# Shaping a minibinder for a CBS domain-containing protein

The target, a CBS domain-containing protein from Burkholderiales: MHATRTIADVMTRGAHTLSPDDSVIHAAQAMEALDVGALPVCDAQRRLVGLVTDRDIVLRAVAPNRLTETMPLTEVMSHDVLWCYEDEPVDDVLDDMVQRQIRRLPVMDRERNLVGMVSLGDVAAKTQNRGVGEALAEISLPAAPTRGSIDPASENGYALPEVRDGDLSEVNLGRS

The starting minibinder, 63 residues long: MSERERRRRRRRRRFGFFDEEEEKEFRKEAKRAYRFLKKNLKKGDPIFEILEKILRRAMRRRF

Computed backbone of the complex, before any changes:
């Protein structure tokens, strides 16, 4: 069997952190600039107090028409602080992420310093050849294409190309 | 996926990206969010561009 990779081997090292008082727009700007879907939120003592994700912003700010230029992260962030350690085996953390339905985790060292972020997509992409290799090592040729579970809605045909002017009402996106 | 894993997935829907009901609800809300953005912000507005990118990233399913 191949030697075990750890979260340190696959994580995005370094962490740009946000304050709970930062605006949701600032967080969106940071996510775009850093090309990430989640950022940790730390207090003035550098303690991890939450996580804000792109989904949080969509569900809690944009879709309900609550976004303003000053809306703070405390209104959208996840307050349940979960993390993994950089020395944990990737497969163990992946299993936990799937089991717990978690897409992104802060990564800590054993002294509780924030050292990075890991996403389920990053873990899957960096270990997928490994999973195939392990299947082939067990002489299981057909991880065969079954008609897989239905891909739940093609992203192509779902959300964006057909927005029509089915005008609903004035939207209070906070340009104020 | 075993039945036990499905049950655990359902019971953990508050963190959810594999919960089918939560994904369906998210995509419904995301479509609503995009319509609000398009109606109320002009294309080329820096805020619209950032929020559209956030929305598109949030809608991608990647494992």
């Amino acid at each position: 069997m191949h030697a075990t990779r750890t979260i340190a081997d696959v994580m995005t090292r370094g962490a740009h952190t946000l304050s709970p008082d930062d605006s949701v727009i600032h967080a969106a700007q940071a996510m775009e600039a850093l090309d990430v879907g989640a950022l940790p939120v730390c207090d003035a003592q550098r303690r991890l107090v939450g996580l804000v994700t792109d989904r949080d912003i969509v569900l809690r700010a944009v879709a309900p028409n609550r976004l303003t230029e000053t809306m703070p992260l405390t209104e959208v962030m996840s307050h349940d602080v979960l993390w993994c350690y950089e020395d944990e085996p990737v497969d163990d953390v992946l299993d936990d992420m799937v089991q717990r339905q978690i897409r992104r985790l802060p990564v800590m060292d054993r002294e509780r310093n924030l050292v990075g972020m890991v996403s389920l997509g990053d873990v899957a992409a960096k270990t997928q050849n490994r999973g195939v290799g392990e299947a082939l090592a067990e002489i299981s040729l057909p991880a065969a294409p079954t008609r897989g579970s239905i891909d739940p809605a093609s992203e192509n045909g779902y959300a964006l190309p057909e927005v029509r002017d089915g005008d609903l009402s004035e939207v209070n996106l906070g340009r104020s | 996926m075993s039945e036990r894993e499905r049950r655990r997935r359902r019971r953990r829907r508050r963190f959810g990206f594999f919960d089918e009901e939560e994904e369906k609800e998210f995509r419904k809300e995301a479509k609503r969010a995009y319509r609000f953005l398009k109606k109320n912000l002009k294309k080329g507005d820096p805020i619209f561009e950032i929020l559209e990118k956030i929305l598109r990233r949030a809608m991608r399913r990647r494992f």

The site combines nonpolar target residues, including A28, M31, V58, L59 and V62, with the charged E32, D35, D54 and R55. The binder meets it mainly through helices 2 and 3.

All structures and shifts in binding here are computed, not measured. Each trial alters the incumbent, the best design so far. Residues belong to the binder unless marked as the target's.

## Helix 3 and its neighbours

Would R27F with R57L disrupt binding to the target?

Yes, predicted binding is badly disrupted. In helix 3, R57 forms a salt bridge and a backbone hydrogen bond with target D35; leucine can make neither and only grazes target D35 and D54. In helix 2, F27 loses arginine's contact with target Y158. The acidic patch probably prefers arginine, though the changes are not separated.

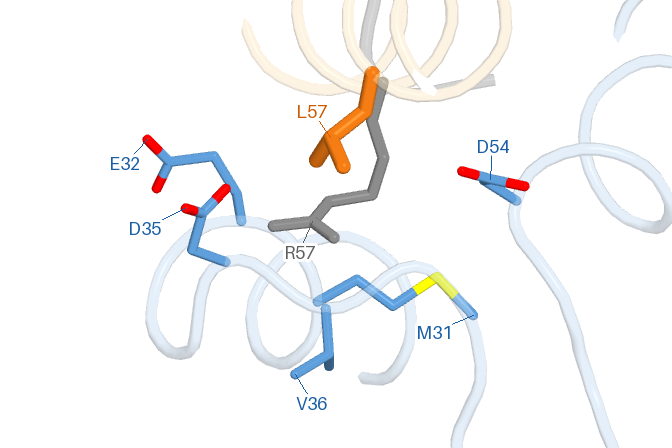
R57L near target E32, D35 and D54, with the old side chain gray, the new one orange and target residues blue. Only one of the repeated predictions is pictured each time, with dashes for its possible hydrogen bonds; a bond that most other predictions lack is treated as absent in the text.

Is it correct to say that the G16E, L55I variant outperforms the incumbent?

Yes, it is predicted to do so, and it becomes the incumbent. Position 16, in helix 1, has no lasting target contact before or after. In helix 3, I55 touches target V58 more lightly than leucine does. The binder shifts: F18, N40 and F63 reach target R103, N65 and G121 respectively, while L37 leaves target V62. This repositioning may explain the gain.

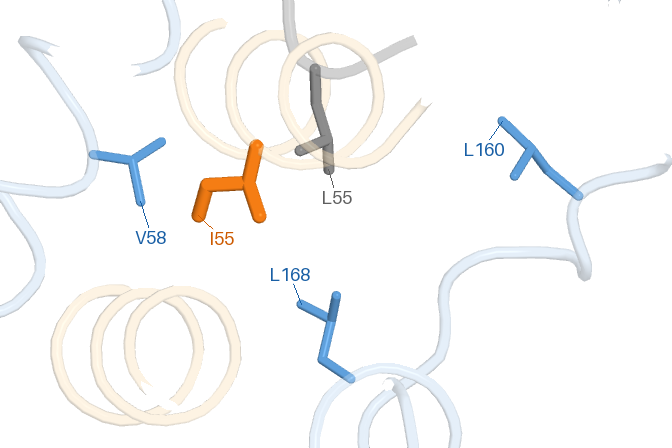
L55I beside target V58, L160 and L168.

Is binding enhanced by R7E with A33Q?

No, modelled binding is greatly diminished. Position 7, in helix 1, stays off the target. In helix 2, Q33 rests against target V62 and A63 as alanine does, but nearby F36 loses target A63 and N65. The longer side chain may wedge these surfaces apart.

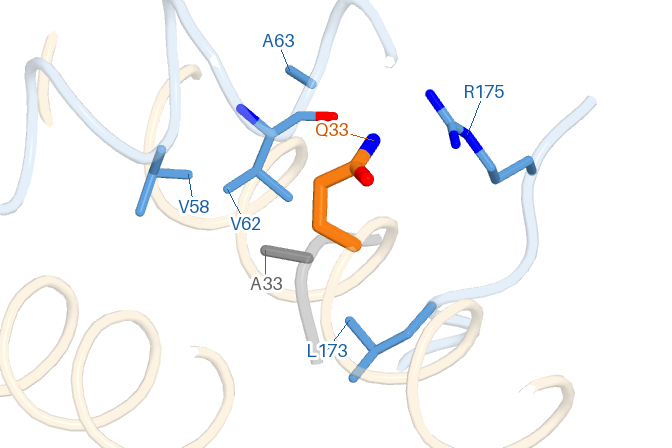
A33Q beside target V58, V62 and A63.

Do F17H and K53L leave binding unchanged?

No, predicted binding goes down. In helix 1, F17 lies against target M97, V98, Q101 and L120, and histidine keeps none of these contacts. In helix 3, L53 still touches target E32 but cannot retain lysine's salt bridge. Losing that charge pair may contribute, although neither change is tested alone.

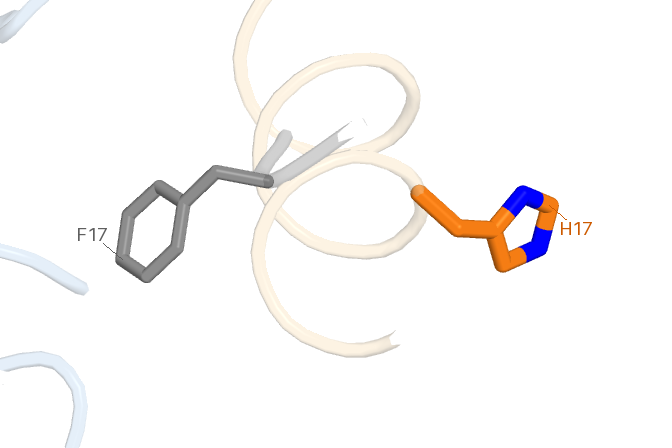
F17H, with no target residue near enough to draw.

## The loops and helix 1

Gain, loss or no change from R35N with F63I?

No change is predicted, so the incumbent stays. Position 35, in helix 2, engages the target in neither form. At the binder's tail, isoleucine keeps phenylalanine's contact with target G121 but loses target L120, suggesting that the ring is dispensable.

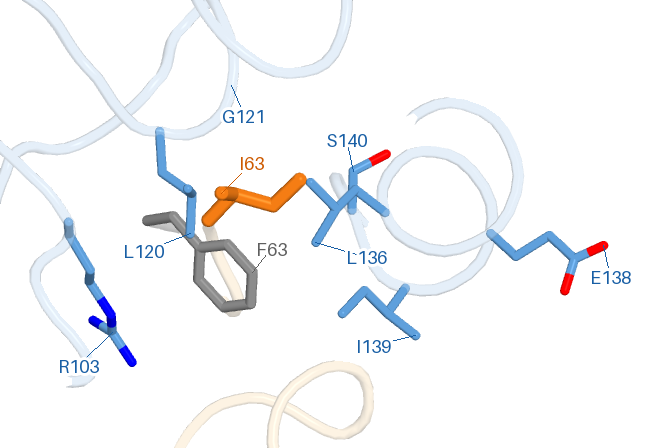
F63I near target L120, G121 and I139.

Would you expect K38Q with R61Q to help the binder engage the target?

No, modelled engagement seems unaffected. Position 38, in helix 2, has no stable partner either way. In the tail, R61 lies against target S140 and Y158, whereas glutamine skims target D54, R103 and R104. The arginine's contacts appear to matter little.

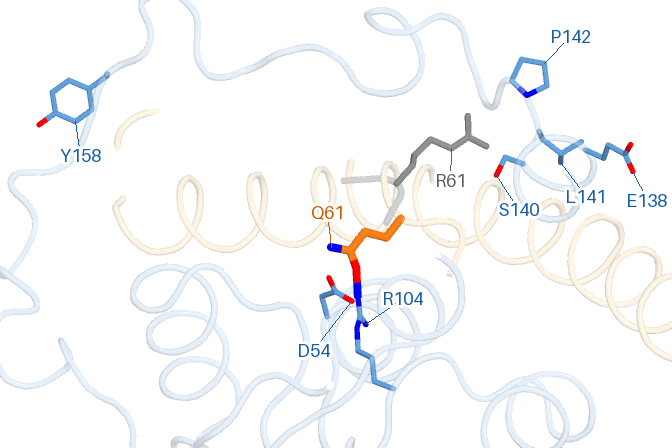
R61Q among target D54, R104, S140 and Y158.

Would F18V with E29A disrupt binding?

No, computed binding looks undisturbed. Valine at loop position 18 gives up the ring's contact with target R103. In helix 2, E29 leans on target L59, which the shorter alanine only brushes. Neither original contact seems essential.

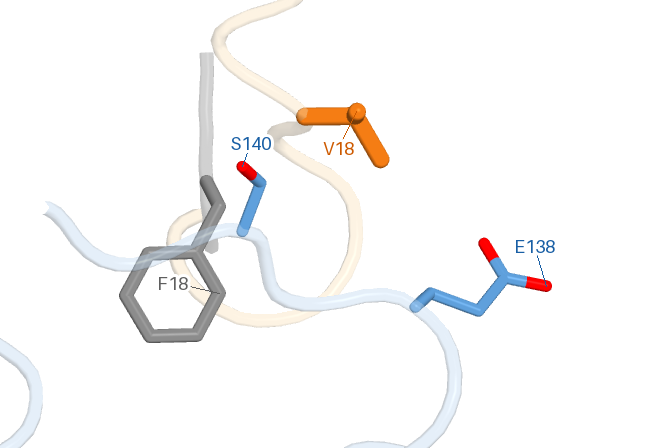
F18V with target E138 and S140.

Is it correct to say that the R14V, F18Y variant outperforms the incumbent?

No, it is predicted to underperform. In helix 1, V14 loses arginine's light touch on target V98 and I139, and Y18 lacks phenylalanine's contact with target R103. Since the previous trial tolerates the latter loss, the cause may lie elsewhere, perhaps in the broken salt bridge between E23 and target R103.

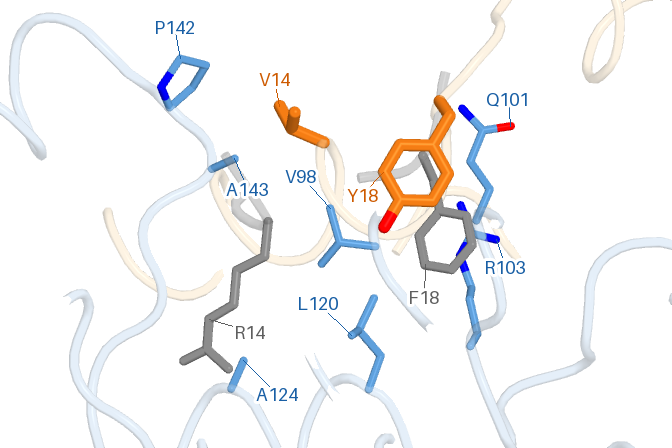
F18Y and R14V near target V98, Q101, R103 and L120.

Is binding enhanced by R7Y with R11I?

No, predicted binding is essentially unaltered. Neither helix 1 arginine holds the target, whereas Y7 reaches target N129 and I11 meets target V132. Meanwhile F63 leaves target G121. The added contacts bring no net benefit.

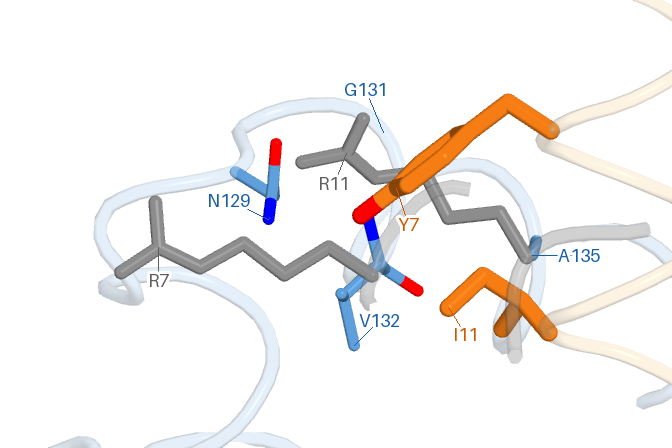
R7Y and R11I beside target N129 and V132.

## The surface around target R55 and V58

Do A58R and R60M leave binding unchanged?

No, predicted binding falls steeply, and the variant cannot be placed reliably on the target. In the incumbent, A58 of helix 3 nestles against target D54 and R55, while R60 in the tail has no regular partner. Arginine at 58 plausibly brings too much bulk, along with a positive charge beside target R55.

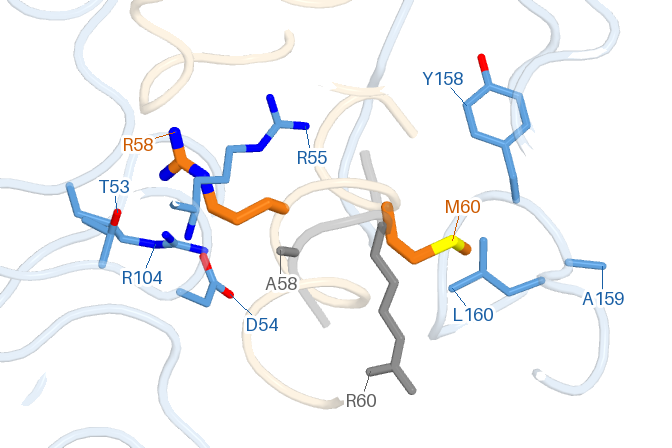
A58R and R60M overlaid near target D54, R55 and R104.

Gain, loss or no change from R10N with A30L?

A large loss is predicted, with no dependable bound arrangement to inspect. In the incumbent, R10 of helix 1 is off the interface, and A30 of helix 2 just reaches target V58. There may be too little room there for a branched leucine.

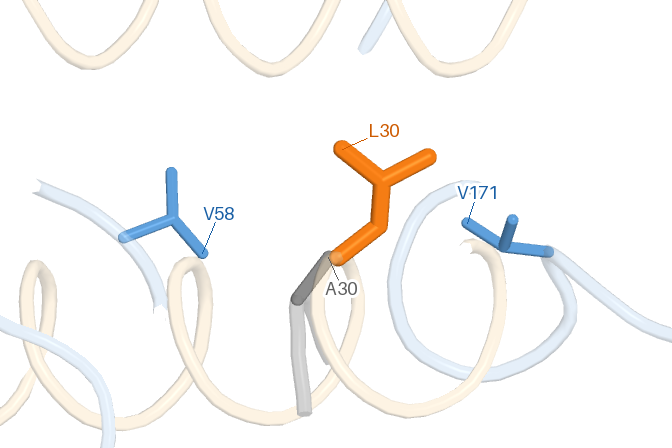
A30L overlaid near target V58 and V171.

Would you expect R11Y with A58D to help engagement?

No, the pair is expected to hinder it severely, and the binder's placement is again uncertain. R11 has no firm contact to lose and tolerates isoleucine, so suspicion falls on position 58. Variants with either charge there fare poorly, suggesting that the spot against target D54 and R55 needs something small and neutral.

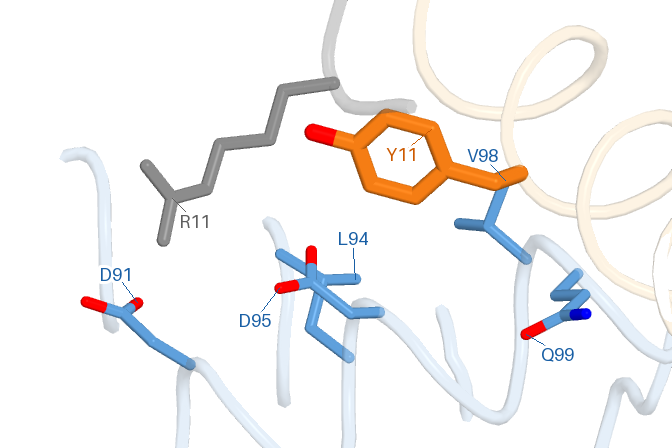
R11Y overlaid near target L94, D95 and V98.

## The flank around target L120 and I139

Would R14Y with R27F disrupt binding?

No, modelled binding looks undisturbed. Y14 settles against target I139, which arginine only grazes, while F27 drops the contact that R27 makes with target N172 in this incumbent. Tolerance of R27F here points to R57L as the likelier problem in the first trial, although the backgrounds differ.

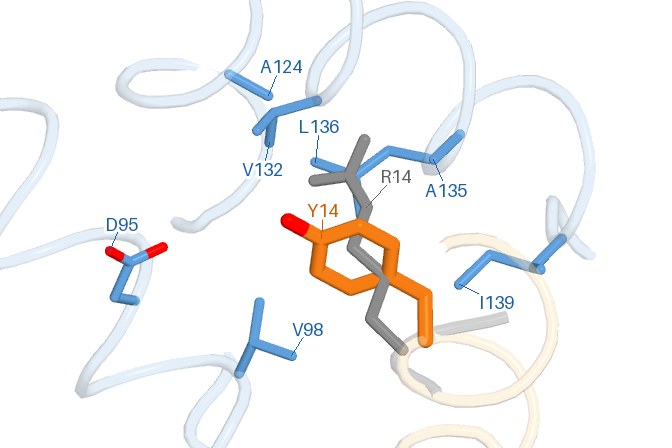
R14Y near target V98, L136 and I139.

Is it correct to say that the F17E, K38E variant outperforms the incumbent?

No, predicted performance is on par. E17 abandons the largely nonpolar patch around target V98 and L120, and position 38 remains unengaged. New contacts may compensate: F15 meets target L120, while target R103 gains a salt bridge with D19 and a backbone hydrogen bond with R62. F17 thus looks replaceable, which casts more suspicion on K53L in the earlier F17H trial.

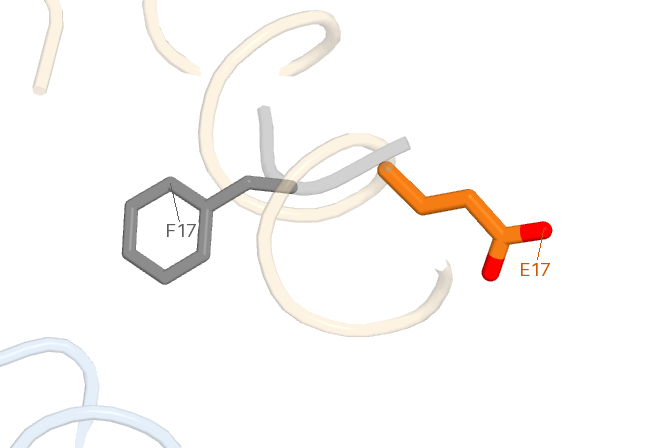
F17E, with no target residue within drawing distance.

Is binding enhanced by R7H with F63W?

No, computed binding is essentially unaltered. Position 7 remains out of contact. Tryptophan exchanges phenylalanine's fit against target L120 and G121 for glancing contacts with target L120, I139 and S140. The tail seems to accept nonpolar side chains of varied size.

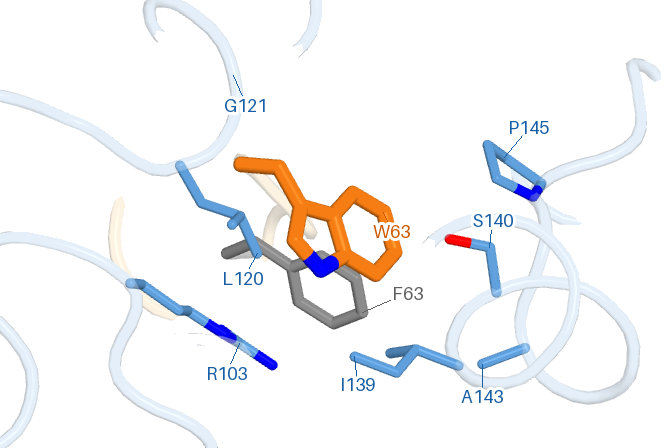
F63W near target L120, G121, I139 and S140.

## Along helices 1 and 2

Do R14N and A33K leave binding unchanged?

No, predicted binding drops sharply. N14 loses only faint contacts. K33 keeps alanine's contact with target A63 but not target V62, while E29 leaves target L59 and F36 leaves target A63. As with glutamine, a long side chain at 33 probably unseats helix 2.

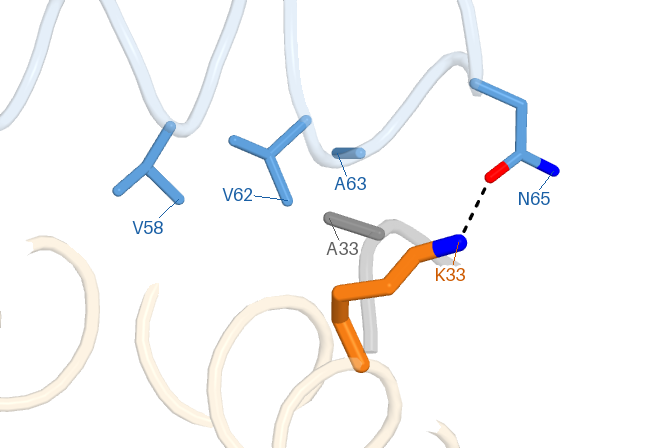
A33K beside target V62, A63 and N65.

Gain, loss or no change from F36H with R60S?

A gain is predicted, making this the new incumbent. In helix 2, F36 simply rests on target A63 and N65. Histidine stays against target N65 and adds hydrogen bonds to the backbone of target V62 and A63, which a phenyl ring cannot do. S60 lightly touches target R103, where arginine's charge may be unwelcome. R57 also gains a salt bridge with target D54 and a hydrogen bond to the backbone of target V36. Either change, or both, could be responsible.

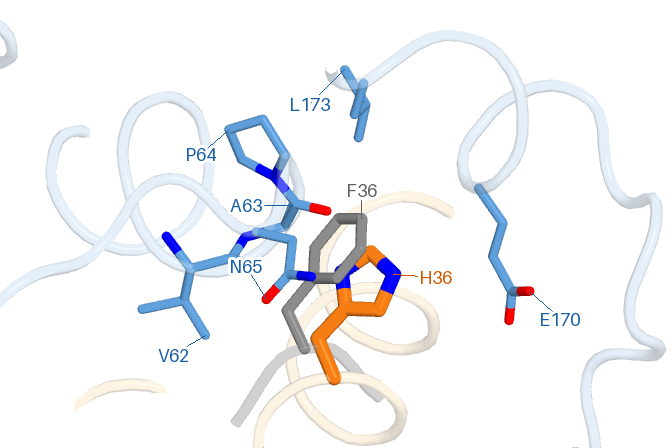
F36H beside target V62, A63, P64 and N65.

Would you expect R9K with R12V to help engagement?

No, predicted engagement seems unaffected, and the incumbent stays. Neither helix 1 position holds the target before or after. R57 loses its newly gained contacts without evident cost, so these alone probably do not explain the previous trial's gain.

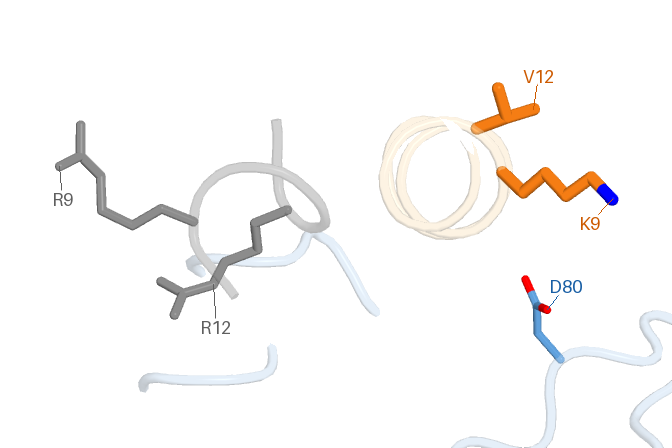
R12V and R9K with target D80.

## What the target wants

The best design overall carries G16E, L55I, F36H and R60S, and is predicted to bind far better than the start: MSERERRRRRRRRRFEFFDEEEEKEFRKEAKRAYRHLKKNLKKGDPIFEILEKIIRRAMSRRF

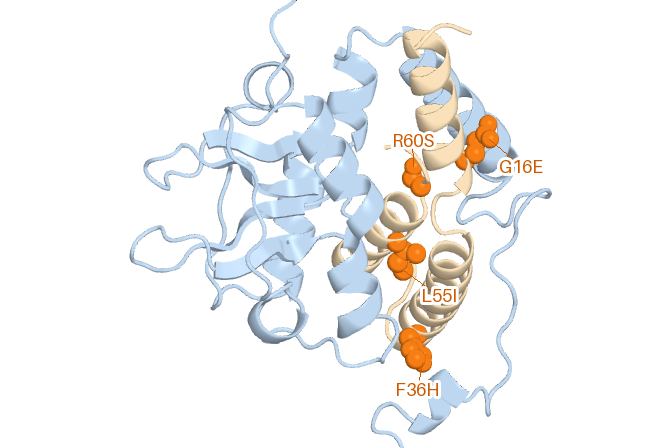
The final complex, with the target pale blue, the binder pale orange and side chains that differ from the start as orange spheres.

The predictions favor a nonpolar core supplied by two helices. In the confidently modelled final complex, F26 of helix 2 covers target R55, V58 and L59. From helix 3, I47, I50, L51 and I54 cover a patch including target I25, A28, M31, I57 and L67. These positions are never varied, so their role is inferred from structure alone.

Around that core, the predictions favor matched charges: K53 against target E32, R57 against target D35 and D54, and E23 against target R55 and R103. They also favor a hydrogen-bonding histidine at 36 together with a small, neutral serine at 60. Helix 1 and positions 61 and 63 accept a range of side chains.

Above all, the predictions favor keeping alanine at 30, 33 and 58: every variant that enlarges one fares far worse, though always alongside a second change. Avoid bulk at these close approaches, and avoid trading the positive charges at 53 and 57 for nonpolar side chains.